Design review of an antibody Fv against glycine cleavage system H protein

The target is the glycine cleavage system H protein of Byssochlamys spectabilis.

Target sequence: MSSFVRAARPFASRVLSQTLPRSTCVPRFAPVRFPRGSVRSFSQSPFLQVKKYTESHEWVELDDKGVATIGISEYAANSLGDVVYVELPTPDLEVAANEPIGAVESVKSASDVLSPVSGRVIEANSVLDDSAKTINASPEGDGWIAKVEVSDASELDSLLDAQAYKDLVGEAEDH

Starting Fv, numbered sequentially along each chain: VH: QVQLVETGGGLVQPGGSLRLSCEASEIFIGGEYMTWVRQAPGKGLEWVSLITLQGRSHLSDSLKGRFTVSRDNSKNTMNLEMNSLRAGDTAVYYCARLVRGKRRRIDVWGQGTTVTVSS VL: AIQLTQSPSSLSASVGDRVTITCQATHDIKSKLNWYQQKPGKAPKLLIYDASTLQTGVPSRFSGSGFGTTFTFTISSLQPEDIATYFCHQSRYRQLIFGPGTKVEIK

All structures and outcomes here are computed, and none has been checked by experiment.

The first candidate carries VH R104->W, in CDR-H3, and computed binding goes down. In the starting design, which is the initial baseline, this arginine forms a salt bridge with target E87 and both hydrogen-bonds to and packs against target Y85. With tryptophan, the Fv has no reliably predicted placement on the target. An indole could in principle lie against a tyrosine, but it offers a glutamate no positive charge, which may be what is missed.

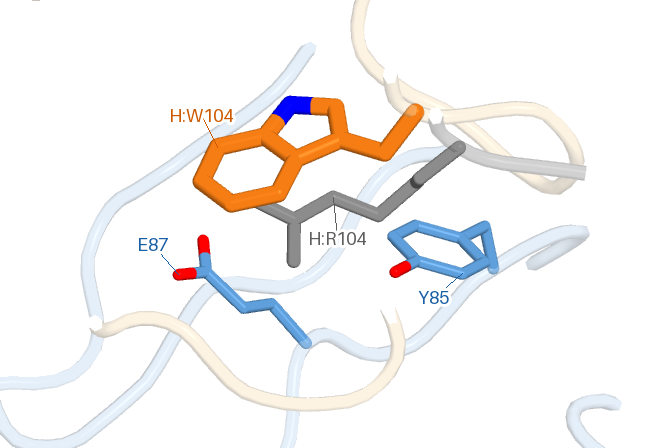
VH R104->W beside target Y85 and E87, with the old side chain in gray, the new one in orange and the target's residues in blue. Each close-up shows one of several predicted models, with close polar atoms joined by dashes; the description keeps to bonds found in a majority of the models.

VH R104->G changes the same position, and the modelled interface deteriorates. Glycine removes the side chain that reached target Y85 and E87, and the position of the Fv is again uncertain. Since glycine has no bulk to accommodate, crowding cannot account for both results, and the loss of arginine's own interactions is the likelier cause.

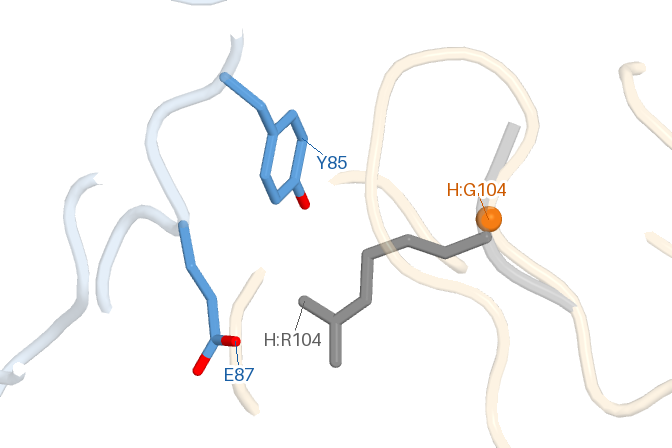
VH R104->G laid onto the baseline's pose, with target Y85 and E87.

With VH G101->L, also in CDR-H3, computed binding goes up. The glycine only grazes target Y85 and E105, whereas leucine packs against both and reaches target V84 as well. A valine, a tyrosine ring and the methylenes of a glutamate together offer a nonpolar surface, and leucine appears to fill space over it that glycine left empty. This candidate becomes the baseline.

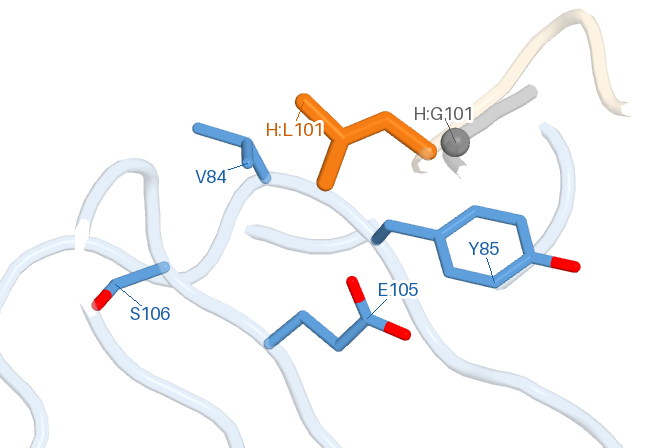
VH G101->L with target V84, Y85, E105 and S106.

On that baseline, VH R104->I sends computed binding sharply down. The arginine now packs against target Y85 and E87 and forms salt bridges with both E87 and target E105. Isoleucine is short, branched and uncharged, so it cannot pair with either carboxylate, and the prediction yields no dependable binding mode.

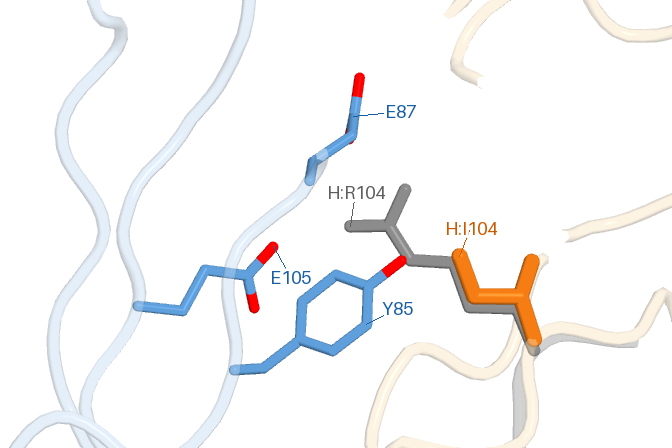
VH R104->I superposed on the baseline's pose, with target Y85, E87 and E105.

The next candidate is VH R104->Y, and the modelled interface deteriorates severely. Tyrosine has a ring and a hydrogen-bond donor to offer target Y85, E87 and E105, yet the complex remains poorly defined. Aromatic, aliphatic and minimal replacements have all lost ground here. They share a lack of charge, which suggests that this position needs a cation between the target's glutamates.

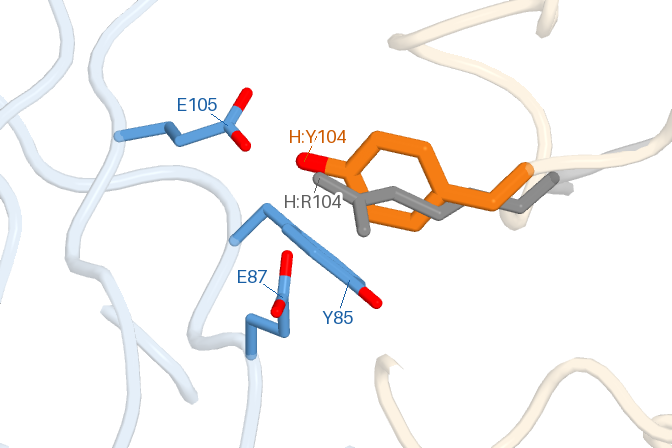
VH R104->Y placed on the baseline's pose, with target Y85, E87 and E105.

VH R100->M, another CDR-H3 mutation, takes computed binding a long way down. The baseline arginine makes a salt bridge with target E105 and hydrogen-bonds to the backbone of target S106 and V107. Methionine keeps much of the length and flexibility but has neither the charge nor the donors, and no trustworthy arrangement of the complex emerges. The guanidinium tip is probably what matters.

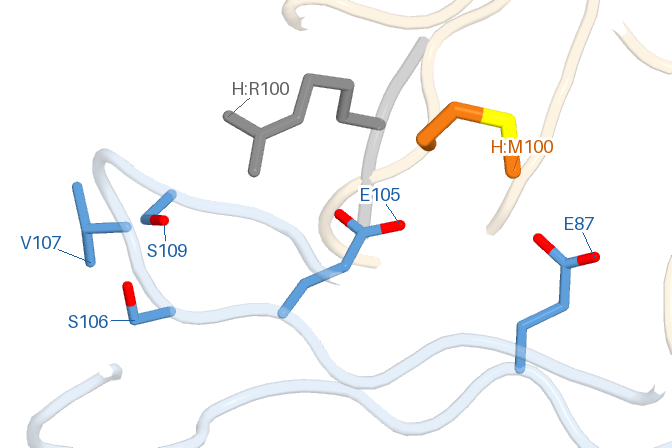
VH R100->M overlaid on the baseline's pose, with target E87, E105, S106, V107 and S109.

With VH L101->Y, the modelled interface deteriorates badly. Leucine's packing against target V84, Y85 and E105 gives way to a complex that cannot be placed with any certainty. Leucine's advantage over glycine therefore does not extend to every larger side chain. A rigid, polar-tipped ring may simply not fit the space.

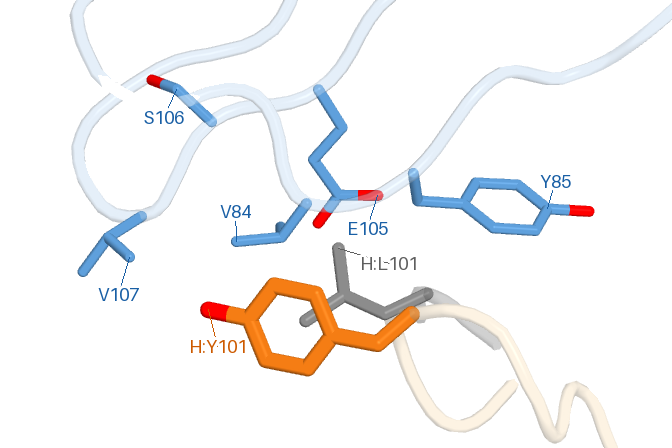
VH L101->Y with target V84, Y85, E105, S106 and V107.

For VL Y93->R, in CDR-L3, computed binding goes down steeply. The tyrosine lies along the target loop formed by L88, P89, T90 and P91, and with arginine the docking becomes unreliable. Proline-rich stretches often pair well with flat aromatic rings, and a flexible, charged side chain is probably a poor substitute on this largely nonpolar surface.

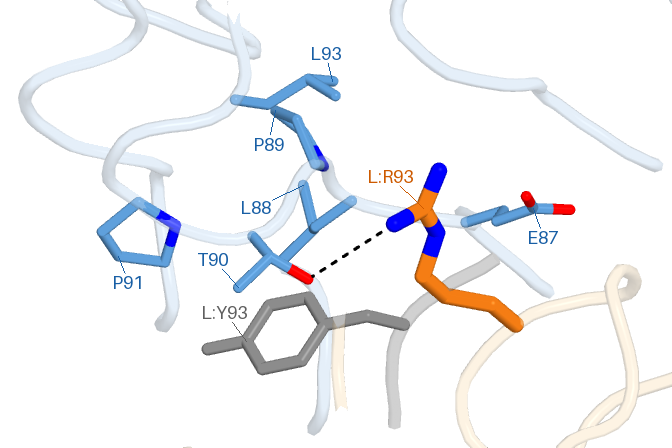
VL Y93->R with target E87, L88, P89, T90, P91 and L93.

VL Y93->F is tried next, and the modelled interface deteriorates, though less than with arginine. Phenylalanine still packs against target T90 and P91 but no longer against L88 or P89. Elsewhere, VH Q54 loses its packing and hydrogen bond with target A110, and VH H58 comes away from target P100. The ring seems to do part of the job. Tyrosine's hydroxyl has no hydrogen bond to the target in the baseline, so any role it plays in seating the Fv is an inference.

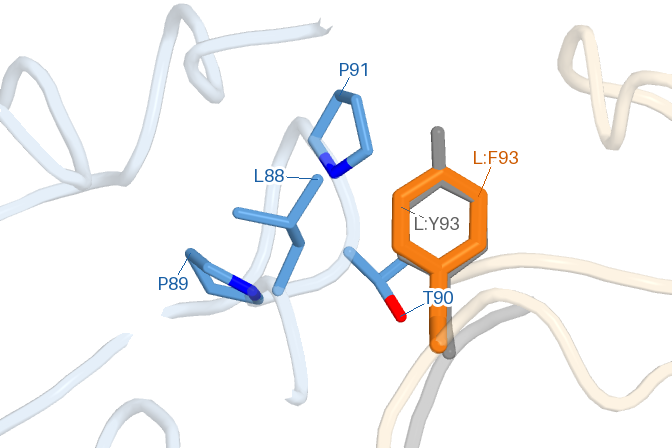
VL Y93->F with target L88, P89, T90 and P91.

The candidate with VH H58->S, in CDR-H2, sends computed binding strongly up. Histidine packs against target P100, while serine scarcely reaches it, and VH Q54 also stops packing against target A110. These lost contacts do not explain the gain. One possibility is that the imidazole was an awkward fit and a small polar residue lets the surfaces settle. The mutation joins VH G101->L in the baseline.

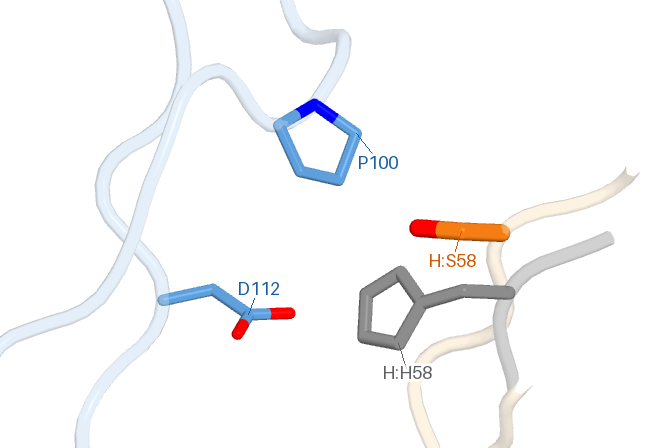
VH H58->S with target P100 and D112.

After VL Q95->E, in CDR-L3, the modelled interface deteriorates markedly. The glutamine has no consistent target contact in this baseline, and the glutamate only brushes target T90. The larger changes are elsewhere: VH R104 loses its salt bridge and packing with target E87, and VH L101 leaves target Y85. New hydrogen bonds from VH T52 to target D112 and from VH R104 to Y85, along with a salt bridge from VL K30 to target D130, do not compensate. A negative charge brought toward this acidic face may be enough to shift the whole fit.

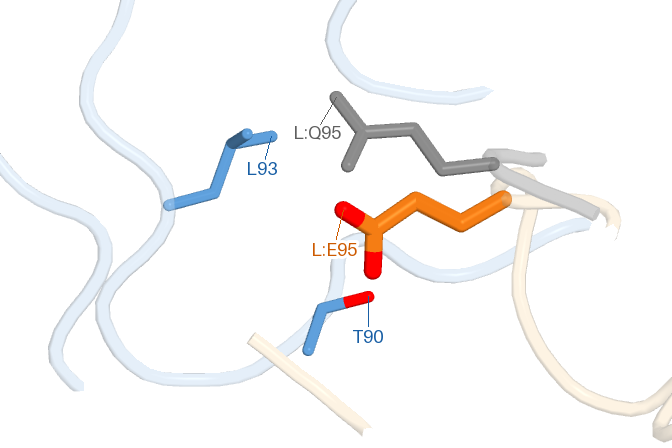
VL Q95->E with target T90 and L93.

With VH R56->N, in CDR-H2, the modelled interface improves. The arginine forms a salt bridge with target D112 and packs against it and against target P100 and L114. Asparagine touches only D112, through packing and a hydrogen bond. Around it, VH T52 gains the same kinds of contact with D112, while VL R94 gives up its salt bridge to that aspartate and hydrogen-bonds to the backbone of target G102. The shorter side chain may let CDR-H2 close around D112, so an acidic target residue does not always call for arginine. This mutation is carried into the baseline.

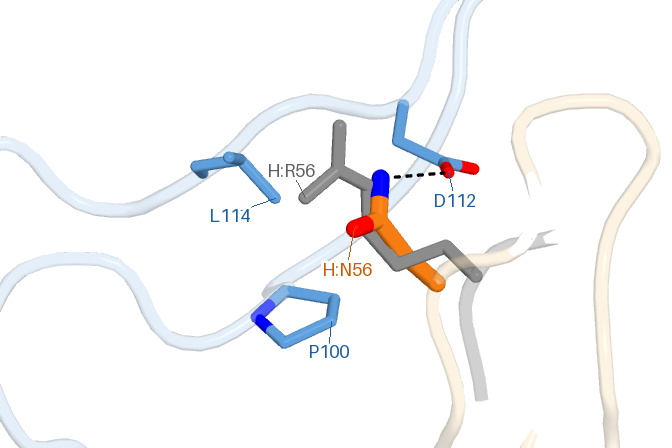
VH R56->N with target P100, D112 and L114.

VH S58->A follows, and computed binding goes down substantially. Serine and alanine both make only glancing contact with target P100, so the direct contacts do not account for the difference. Farther off, VH R100 stops packing against target E105, VH L101 loses target V84, and VL Y93 shifts from target P89 to L88. VH Y33 gains packing on E105, and VL R94 gains a backbone hydrogen bond with L88. Because both histidine and alanine fare worse than serine, small size alone is not enough, and the hydroxyl may help organize the binder's own surface.

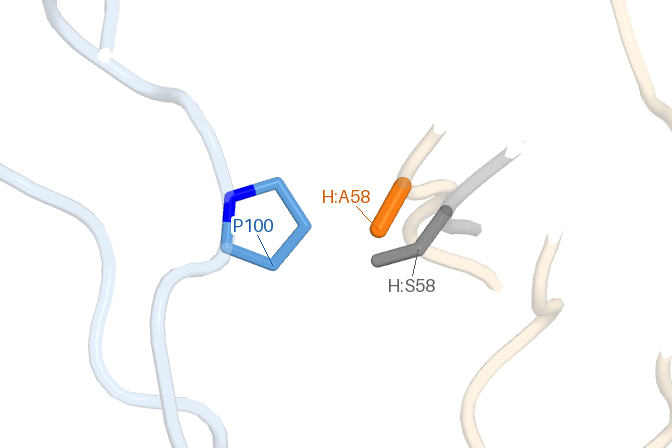
VH S58->A with target P100.

With VL R94->N, in CDR-L3, the modelled interface deteriorates greatly. The arginine's salt bridge with target E87 and its hydrogen bond to the backbone of target G102 disappear. Asparagine still packs against E87 and finds hydrogen bonds to the target backbone at L88, T90 and I101 and to the T90 side chain, while VL Y93 and Q95 also pick up contacts. Meanwhile VH L101 loses its hold on target V84 and E105. The new light-chain contacts seem a poor exchange for the charge pair and the seating of CDR-H3.

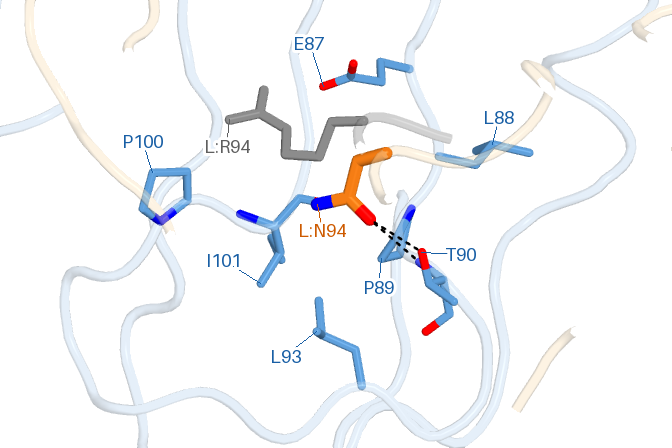
VL R94->N with target E87, L88, P89, T90, L93, P100 and I101.

For VH R100->S, computed binding goes down. In this baseline the arginine packs against target E105, forms a salt bridge with it, and hydrogen-bonds to the backbone of target S106, V107 and S109. Serine makes no lasting contact. Its neighbours loosen too: VH L101 loses target V84 and its backbone hydrogen bond to E105, and VH R104 stops packing against target E87. Gains at target A103, A110 and D112 do not make up the difference. Taken with the methionine result, this suggests that neither length nor polarity alone replaces arginine.

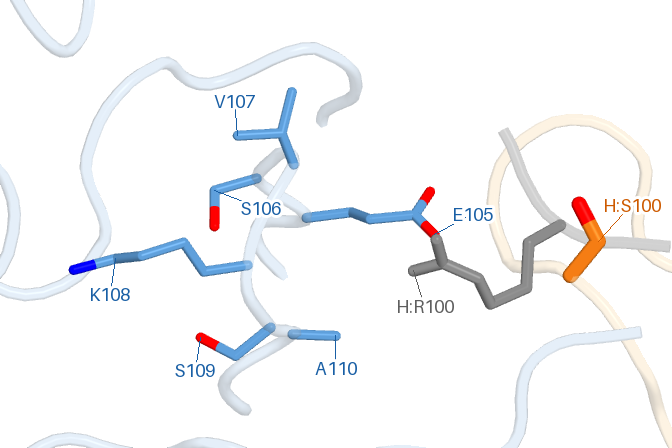
VH R100->S with target E105, S106, V107, K108, S109 and A110.

With VH L101->M, computed binding is essentially unchanged. Methionine keeps the packing against target Y85 and E105 and the backbone hydrogen bond to E105. It loses target V84, while VL R94 regains a salt bridge with target D112. The site appears to accept either medium-sized, nonaromatic hydrophobe, and the baseline keeps leucine.

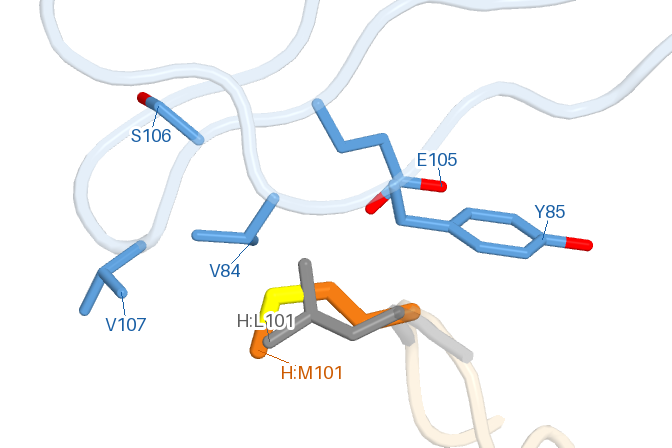
VH L101->M with target V84, Y85, E105, S106 and V107.

The best design overall combines VH G101->L, H58->S and R56->N with an unchanged VL. Its interface is predicted with confidence, and its computed binding is far above that of the starting Fv.

Final sequence: VH: QVQLVETGGGLVQPGGSLRLSCEASEIFIGGEYMTWVRQAPGKGLEWVSLITLQGNSSLSDSLKGRFTVSRDNSKNTMNLEMNSLRAGDTAVYYCARLVRLKRRRIDVWGQGTTVTVSS VL: AIQLTQSPSSLSASVGDRVTITCQATHDIKSKLNWYQQKPGKAPKLLIYDASTLQTGVPSRFSGSGFGTTFTFTISSLQPEDIATYFCHQSRYRQLIFGPGTKVEIK

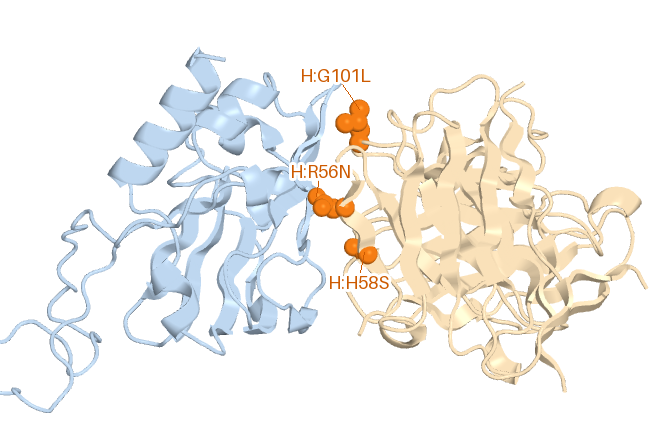
The whole final complex, with the target in pale blue, the binder in pale orange and the side chains that differ from the start as orange spheres.

For this target, the predictions favor positive charge at the glutamates E87 and E105. VH R104 pairs with both, VH R100 pairs with E105 and the backbone just beyond it, and VL R94 pairs with E87. Every neutral replacement tried at these positions lowers computed binding. Beside them, target V84, Y85 and E105 suit a medium hydrophobe at VH 101, either leucine or methionine. Glycine seems too small there and tyrosine too bulky.

The target loop from P89 to P91 favors tyrosine at VL 93 over phenylalanine, and strongly over arginine. At VL 95, which hydrogen-bonds to target T90 in the final model, glutamine is preferred and an acidic side chain is best avoided. Around target P100 and D112, the predictions favor compact polar residues: asparagine rather than arginine at VH 56, and serine rather than histidine or alanine at VH 58. VH T52, Q54 and K102 and VL H27, K30 and R92 also touch the target in the final model, but they were never varied, so their importance is untested.